How does a small protein hold on to the edge of a β-sheet? Backbone groups along the edge offer hydrogen bonds to almost any strand, so specificity has to come from side chains, and at this site they face a mix of charged groups and greasy patches, some on the sheet and some on a neighbouring helix. Our target is a thioesterase-like protein, possibly just one domain of it, and our binder has 68 residues. Nothing here has been tested at the bench: the structures and all effects on binding are a model's predictions.

Here is the target: MSGLVKFRQRVRPEWIDYNGHLSEAYYVLVFGFATDAVMDQLGLDETYRTETGCSLYTVEAHVRYLREVPPDSELVVTTRIVGGGPKKLRLCHEMVVEGVLVSTEEILALHVDSARGRSAPFPEKVAARIAELTEEPPEYAGRAIG

And here is the starting binder: GSEDEEYDELRERLVRGGRALTLHLAAPVTMKRPDPERVVQVLQQRYPDLVLPGYEYRRATDADAFNR

Here is the predicted structure of the unmutated complex.
């Protein structure tokens, strides 16, 4: 059983800094798009948010910048669920360009009920899906995330 | 445990005040130093309620350590 679908994004010209490489901010923005894609796959999509008032909020992120990325590159983000709990989710994203790992992000996200202003448990179906998809964390993961 | 409950309560308070993000950035010395304020500025275009809680962490790193 394969895990989450890869997220693909071509670097846009406006994301390139004055040194001719992808700005540090846009690595993180693209990781955000990858997280949105994971939320959709888990059933935590816009309809879910509208109907329940609950959503997944990233509260902590650890980003490693490993290589610069040139203009017009295709970014491929692979995501693994590496842990969590009844109200929280840990993801590791790996960003690759032409087969080379260029960046990683490990996130901690909370499932939040906006009306109550509190974390809330995932629905049973979502929790079961998370459990099915949870993998061993990569060796570099787990630093400074509690 | 009670430690998990304290953590959840703290994170809930931060979320209640807006979308709070604790951000840690690491890069080898061969790359320019990332700027967490710039990262948050760009993310705020997509998530306008996002705040950085005044915490940021930089690690002096060896490029070889990143490539292993």
């Amino acid at each position: 059983m394969s895990g989450l679908v890869k997220f693909r994004q071509r670097v846009r010209p406006e994301w390139i800094d004055y040194n001719g490489h992808l700005s540090e901010a846009y690595y993180v923005l693209v990781f955000g798009f990858a997280t949105d894609a994971v939320m959709d796959q888990l059933g935590l999509d816009e309809t879910y948010r509208t109907e329940t008032g609950c959503s997944l909020y990233t509260v902590e992120a650890h980003v490693r910048y490993l290589r610069e990325v040139p203009p017009d590159s295709e970014l491929v983000v692979t995501t693994r669920i590496v842990g969590g709990g009844p109200k929280k989710l840990r993801l590791c994203h790996e960003m690759v360009v032409e087969g080379v790992l260029v960046s990683t992000e490990e996130i901690l996200a909370l499932h939040v009920d906006s009306a109550r202003g509190r974390s809330a448990p995932f629905p049973e179906k979502v929790a079961a899906r998370i459990a099915e998809l949870t993998e061993e964390p990569p060796e570099y993961a787990g630093r400074a995330i509690g | 445990g009670s430690e998990d409950e304290e953590y959840d309560e703290l994170r809930e308070r931060l979320v209640r005040g807006g979308r709070a993000l604790t951000l840690h950035l690491a890069a080898p010395v061969t790359m320019k130093r990332p700027d967490p304020e710039r990262v948050v500025q760009v993310l705020q275009q997509r998530y306008p309620d996002l705040v950085l809680p005044g915490y940021e962490y930089r690690r002096a790193t060896d490029a070889d350590a990143f490539n292993r």

The binder lays a strand along the target's sheet, with a helix on either side. A script picks the mutations, always in the binder, and each trial is compared with the baseline, the best design so far.

Trial 1 changes histidine 24 to tyrosine, alanine 26 to glutamate and arginine 38 to histidine. His24 and Ala26 pair with the target's edge strand, His24 also resting on its Glu60 and His62, while Arg38 only grazes the target's helix. The result is a predicted gain, and this becomes the baseline. With the pairing intact, Glu26 hydrogen-bonds to the target's His62 and lies against its Arg64, and His38 hydrogen-bonds to its Glu24. These polar contacts may help, but we cannot divide the credit.

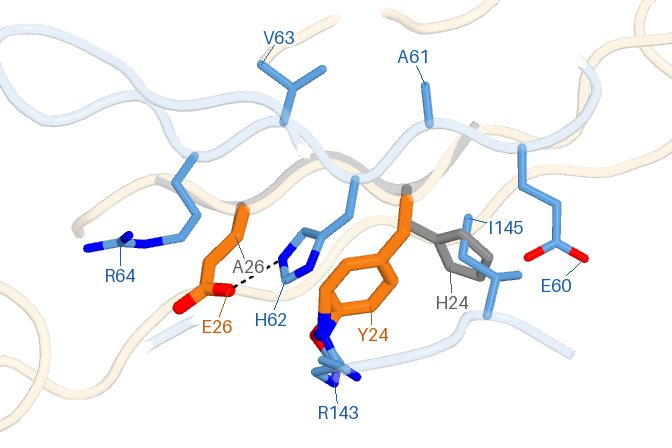
Histidine 24 to tyrosine and alanine 26 to glutamate, with old side chains gray, new ones orange and the target's residues, including Glu60, His62 and Arg64, blue. Throughout, dashed lines are the polar contacts of just the one model drawn; the description keeps to bonds found in a majority of the models.

In trial 2 we take aspartate 4 to asparagine, histidine 38 to arginine and glutamate 56 to lysine. Asp4 forms a salt bridge with the target's Lys88, His38 bonds to its Glu24, and Glu56 has no steady partner. We get a predicted loss. The bridge and the hydrogen bond both disappear, and either could account for it.

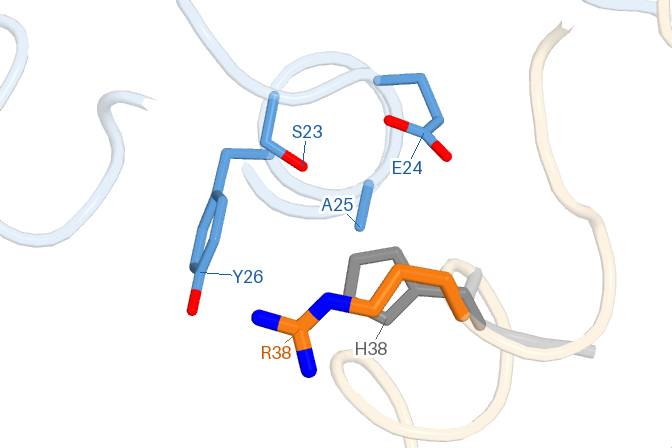
Histidine 38 to arginine, beside the target's Glu24, Ala25 and Tyr26.

Trial 3 combines arginine 16 to tyrosine, alanine 20 to glycine and proline 28 to histidine. Arg16 rests on the target's Gly117, and the other two merely brush its edge strand. The prediction is essentially unchanged, so the baseline stays. His28 adds backbone bonding to the target's Tyr65, which proline, lacking an amide hydrogen, is poorly equipped for, but Tyr16 loses touch. The effects may cancel.

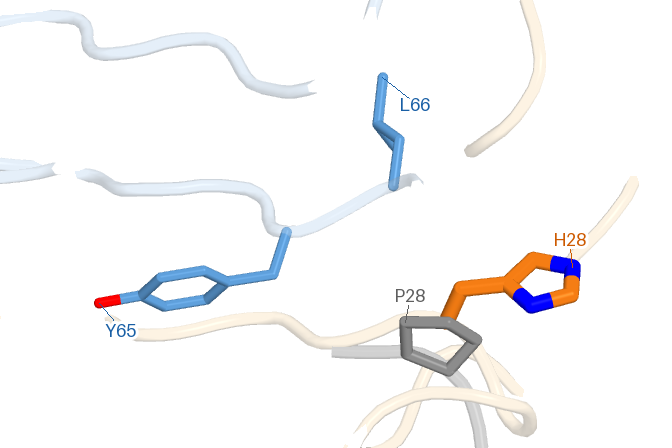
Proline 28 to histidine, near the target's Tyr65 and Leu66.

For trial 4, the mutations are tyrosine 7 to arginine and alanine 60 to leucine. Tyr7, on the first helix, hydrogen-bonds to the target's Glu60 and leans on its Leu108; Ala60 makes no lasting contact. This pair brings a predicted gain, and we carry both forward. Arg7 forms a salt bridge with the target's Glu60, and Asp8 takes over from Asp4 as partner to its Lys88. Charge pairing is a plausible reason, though the binder's Leu60, skimming the target's Tyr65 and Leu66, may contribute.

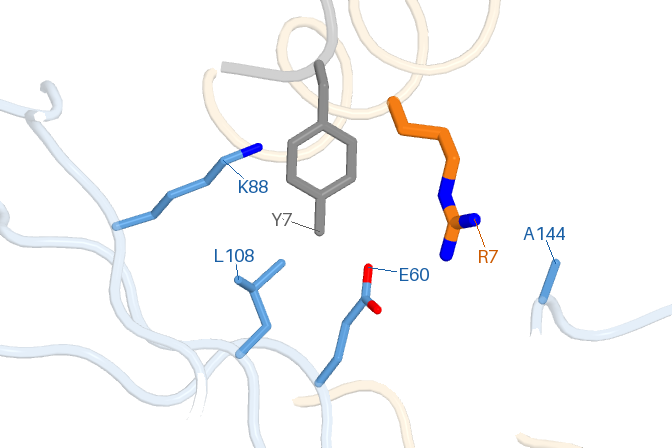
Tyrosine 7 to arginine, among the target's Glu60, Lys88, Leu108 and Ala144.

Trial 5 turns methionine 31 to arginine and valine 39 to lysine. Met31 lies against the target's Tyr65, Arg67 and Glu68, and Val39 against its Ala25 and Val28. The predicted loss is large. No reliable bound arrangement emerges, so we have no new contacts to read. Forcing charges into two nonpolar contacts is probably costly, though either mutation might dominate.

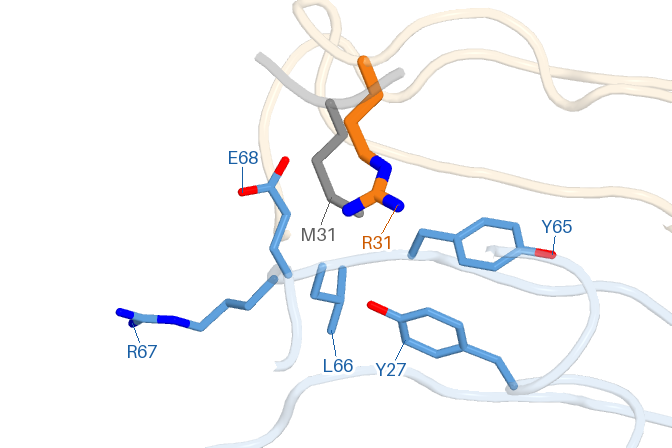
Methionine 31 to arginine, overlaid on the baseline pose near the target's Tyr65, Arg67 and Glu68.

Trial 6 is valine 39 to isoleucine alone, at that same contact with the target's Ala25 and Val28. The model sees no real change, and we keep valine. Ile39 holds both partners and also reaches the target's Glu24, so there seems to be room for an extra carbon but little reward.

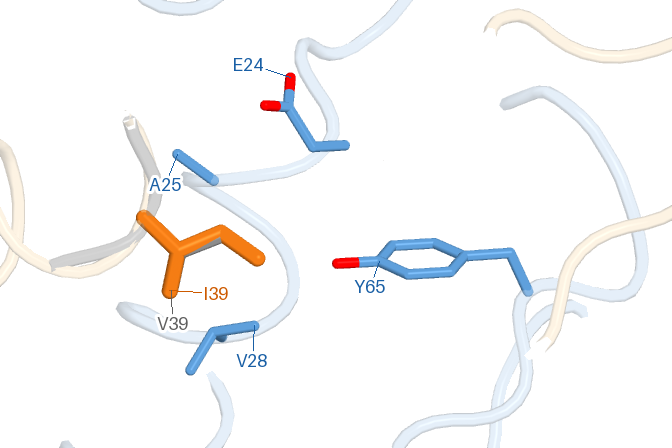
Valine 39 to isoleucine, facing the target's Glu24, Ala25 and Val28.

With trial 7 come arginine 19 to methionine, alanine 20 to tyrosine and proline 34 to histidine. Arg19 lies on the target's Tyr57, Ala20 just reaches its Thr58 and Val59, and Pro34 sits against its Glu24 and Tyr65. A large predicted loss follows. The model cannot place this binder with confidence. All three positions are in loops, whose shapes may be disturbed, but we cannot single one out.

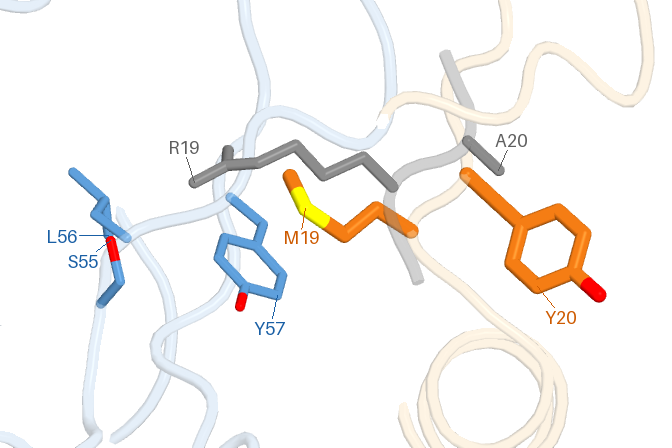
Arginine 19 to methionine and alanine 20 to tyrosine, with the target's Ser55, Leu56 and Tyr57.

Trial 8 pairs glutamate 26 to leucine with proline 28 to isoleucine. Glu26 contacts the target's His62 and Arg64 from the paired strand, while Pro28 lightly touches its Tyr65 and Leu66. Here the predicted loss is again large, and the binder's position becomes uncertain. Leucine may suit those polar neighbours poorly, yet the starting design docks with alanine there, so a missing hydrogen bond cannot be the whole story. Ile28 may also distort the loop.

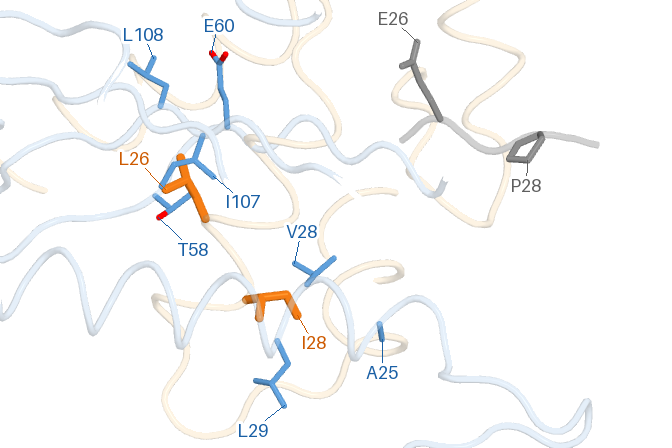
Glutamate 26 to leucine and proline 28 to isoleucine, overlaid on the baseline pose, with target residues including Val28, Thr58 and Glu60.

In trial 9, glutamate 12 to alanine accompanies valine 39 to isoleucine. Glu12 hydrogen-bonds to the side chain and backbone of the target's Ser119, and Val39 meets its helix. Together they give a predicted loss. Ala12 touches the target's Val112 and Arg118 but cannot make those bonds, and Arg7 loses its salt bridge. Since Ile39 alone is neutral, position 12 is the likelier cause, even though Glu9 picks up a bond to the target's Ser119.

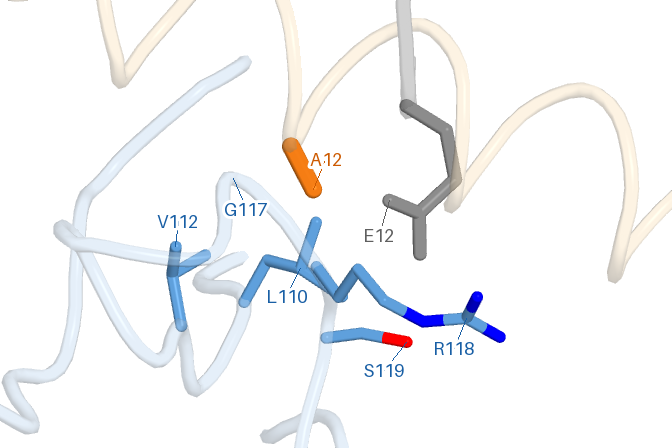
Glutamate 12 to alanine, near the target's Val112, Arg118 and Ser119.

Trial 10 makes arginine 13 to valine and glycine 18 to alanine. Arg13 has no steady target partner, and Gly18 grazes the target's Tyr57. The outcome is a predicted loss. Neither new residue holds a contact, while Arg11 and Val15 slip off the target's Leu108 and Leu110, respectively. The cause may be indirect: valine is a poor helix former, and glycine allows turns that alanine resists.

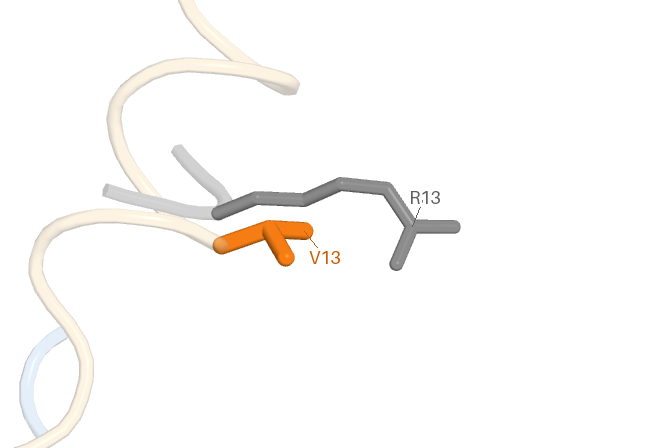
Arginine 13 to valine, with no target residue close enough to draw.

Trial 11 is arginine 46 to aspartate. From the second helix, Arg46 stretches over the target's Leu29 and Phe33 and forms a salt bridge with its Asp36. This swap registers as a predicted loss. Asp46 scarcely reaches the nonpolar pair and puts an acid near an acid, so both length and charge probably matter.

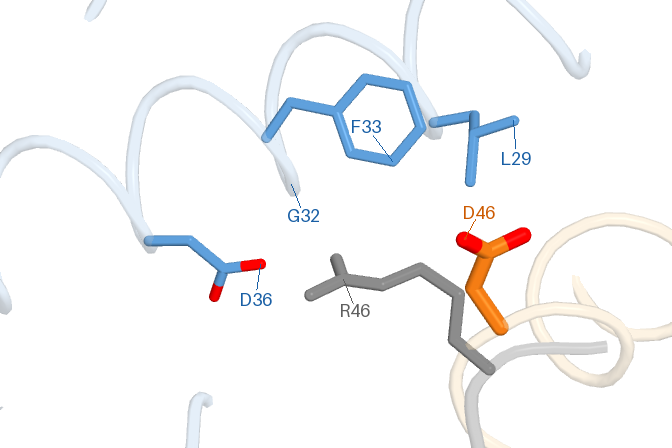
Arginine 46 to aspartate, opposite the target's Leu29, Phe33 and Asp36.

Trial 12 changes threonine 22 to isoleucine, at a residue whose backbone pairs with the target's Val59 and Ala61. It yields a predicted gain and becomes the baseline. Ile22 makes the same backbone bonds, so its own contacts do not explain the result. Elsewhere, Tyr24 now hydrogen-bonds to the target's Glu60, and Arg11 to the backbone of its Gly146. Perhaps isoleucine, still β-branched but more hydrophobic, settles the strand within the binder.

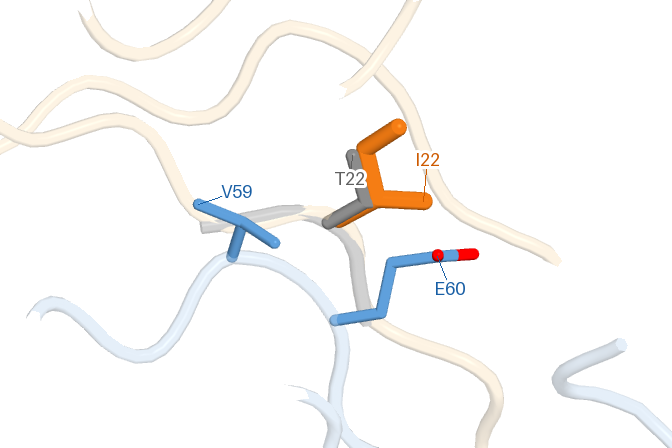
Threonine 22 to isoleucine, alongside the target's Val59 and Glu60.

Trial 13 takes valine 15 to alanine. Val15 nestles among the target's Tyr57, Leu110 and Val112. We see a predicted loss. Ala15 hardly reaches this patch, and the new hydrogen bonds from Arg11 and Tyr24 vanish, suggesting that valine's bulk helps seat the first helix.

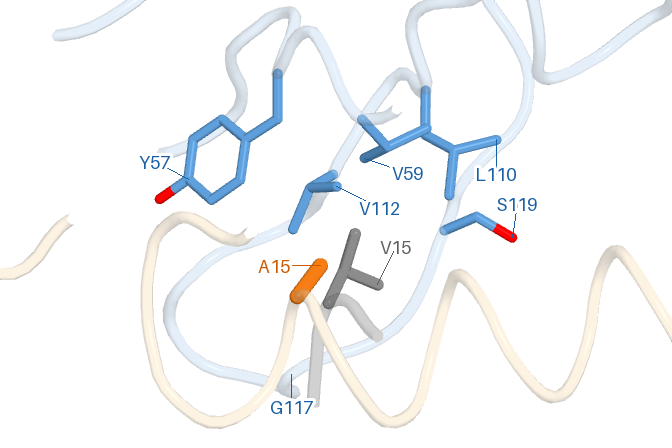
Valine 15 to alanine, at the target's Tyr57, Leu110 and Val112.

Trial 14 groups valine 15 to alanine, glutamate 37 to aspartate and valine 39 to isoleucine. The valines occupy their separate nonpolar patches, and Glu37 has no regular contact. This too is a predicted loss. Asp37 finds no partner, Ile39 adds its touch on the target's Glu24, and Ala15 again falls short, which is probably explanation enough.

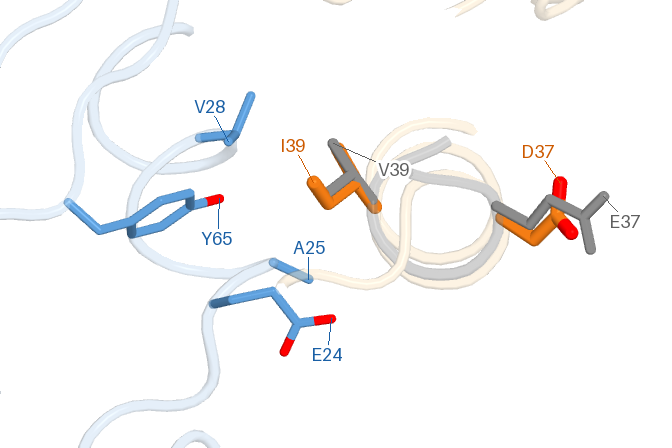
Valine 39 to isoleucine and glutamate 37 to aspartate, with the target's Glu24, Ala25 and Val28.

In trial 15 we have tyrosine 47 to phenylalanine and tyrosine 55 to alanine. Tyr47 brushes the target's Asp36, and Tyr55 has no lasting contact. The prediction stays level, and the baseline stands. Neither replacement engages the target, so these positions appear peripheral.

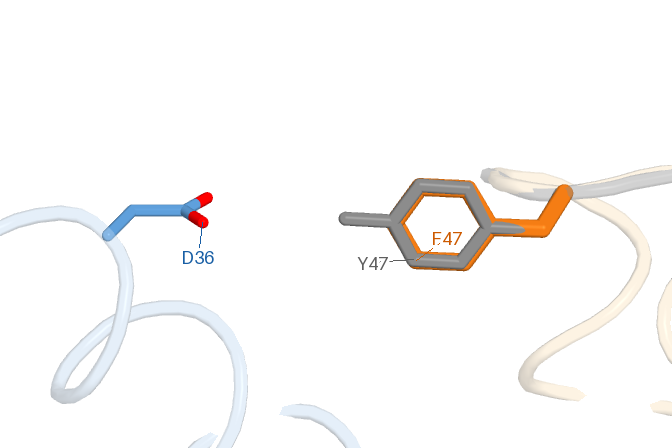
Tyrosine 47 to phenylalanine, near the target's Asp36.

Trial 16 brings valine 29 to glutamate and lysine 32 to proline. Val29 makes no steady contact, while Lys32 skims the target's Tyr18 and Asn19. There is no appreciable predicted change, and neither is kept. Glu29 stays free and Pro32 just grazes the target's Asn19 and Glu68, so these loop positions seem tolerant.

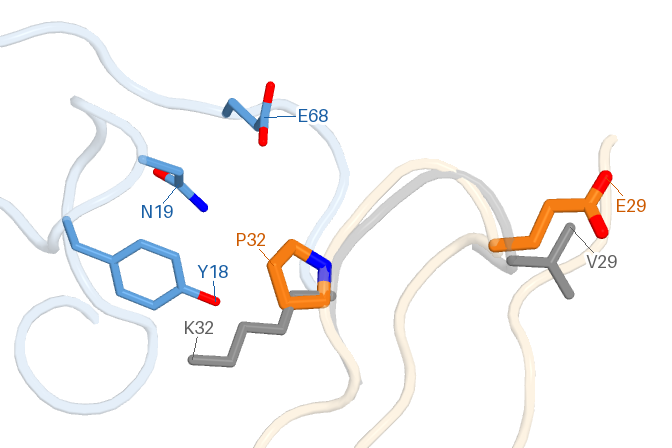
Lysine 32 to proline and valine 29 to glutamate, by the target's Tyr18, Asn19 and Glu68.

Trial 17 is alanine 65 to valine, at a loop residue with no steady target partner. The prediction comes out even, leaving the baseline in place. Val65 glances off the target's Leu66, presumably too lightly to matter.

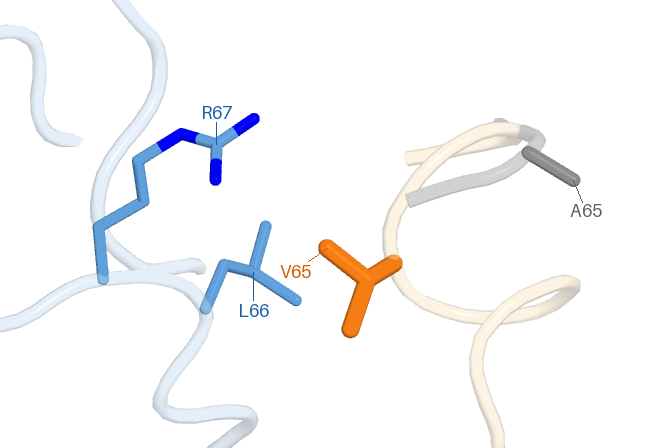
Alanine 65 to valine, with the old binder overlaid on the new pose near the target's Leu66 and Arg67.

Trial 18 tries valine 39 to isoleucine on the current baseline, where valine still meets the target's Ala25 and Val28. Predicted binding holds steady, and valine stays. Isoleucine again reaches the target's Glu24, apparently to no advantage.

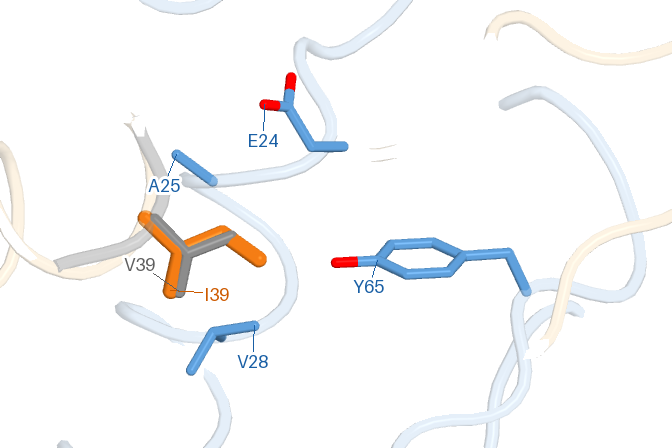
Valine 39 to isoleucine, against the target's Glu24, Ala25 and Val28.

The best design is therefore the one from trial 12, carrying Arg7, Ile22, Tyr24, Glu26, His38 and Leu60. It represents a large predicted gain over the start, with a confidently modelled interface.

Its sequence is: GSEDEERDELRERLVRGGRALILYLEAPVTMKRPDPEHVVQVLQQRYPDLVLPGYEYRRLTDADAFNR

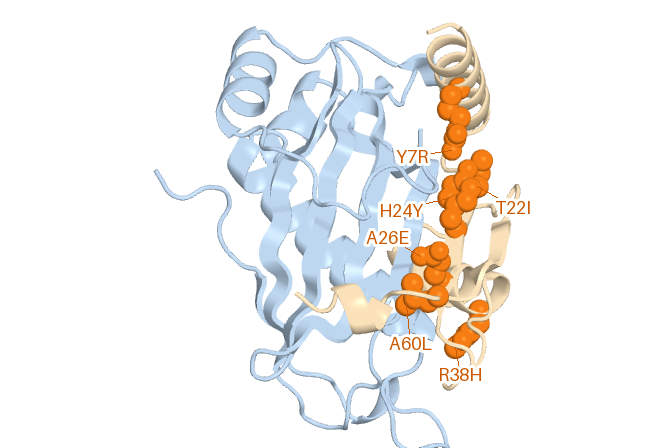
The final complex, with the target pale blue, the binder pale orange and side chains that differ from the start as orange spheres.

So what does this target want? The predictions favor a strand that pairs, through binder positions 22, 24 and 26, with the target's edge from Val59 to Tyr65. Isoleucine is preferred to threonine at 22, and the best design uses tyrosine at 24 and glutamate at 26 to meet the target's Glu60, His62 and Arg64.

On the first helix, they favor arginines at 7 and 11 for the target's Glu60, a nearby acid for its Lys88, glutamate at 12 for its Ser119, and valine at 15 to fill the patch around its Tyr57. On the second, they favor histidine at 38 for the target's Glu24, valine or isoleucine at 39 for its Ala25 and Val28, and a long, positive side chain at 46 for its Leu29, Phe33 and Asp36.

They argue against shrinking binder residues 12 or 15 to alanine and against an acid at 46. Less certainly, because these mutations come in groups, they warn against charges at 31 and 39, leucine at 26 with isoleucine at 28, and reworking the loops at 18 to 20 and 34. Added contacts at the fringe bring little predicted benefit on their own.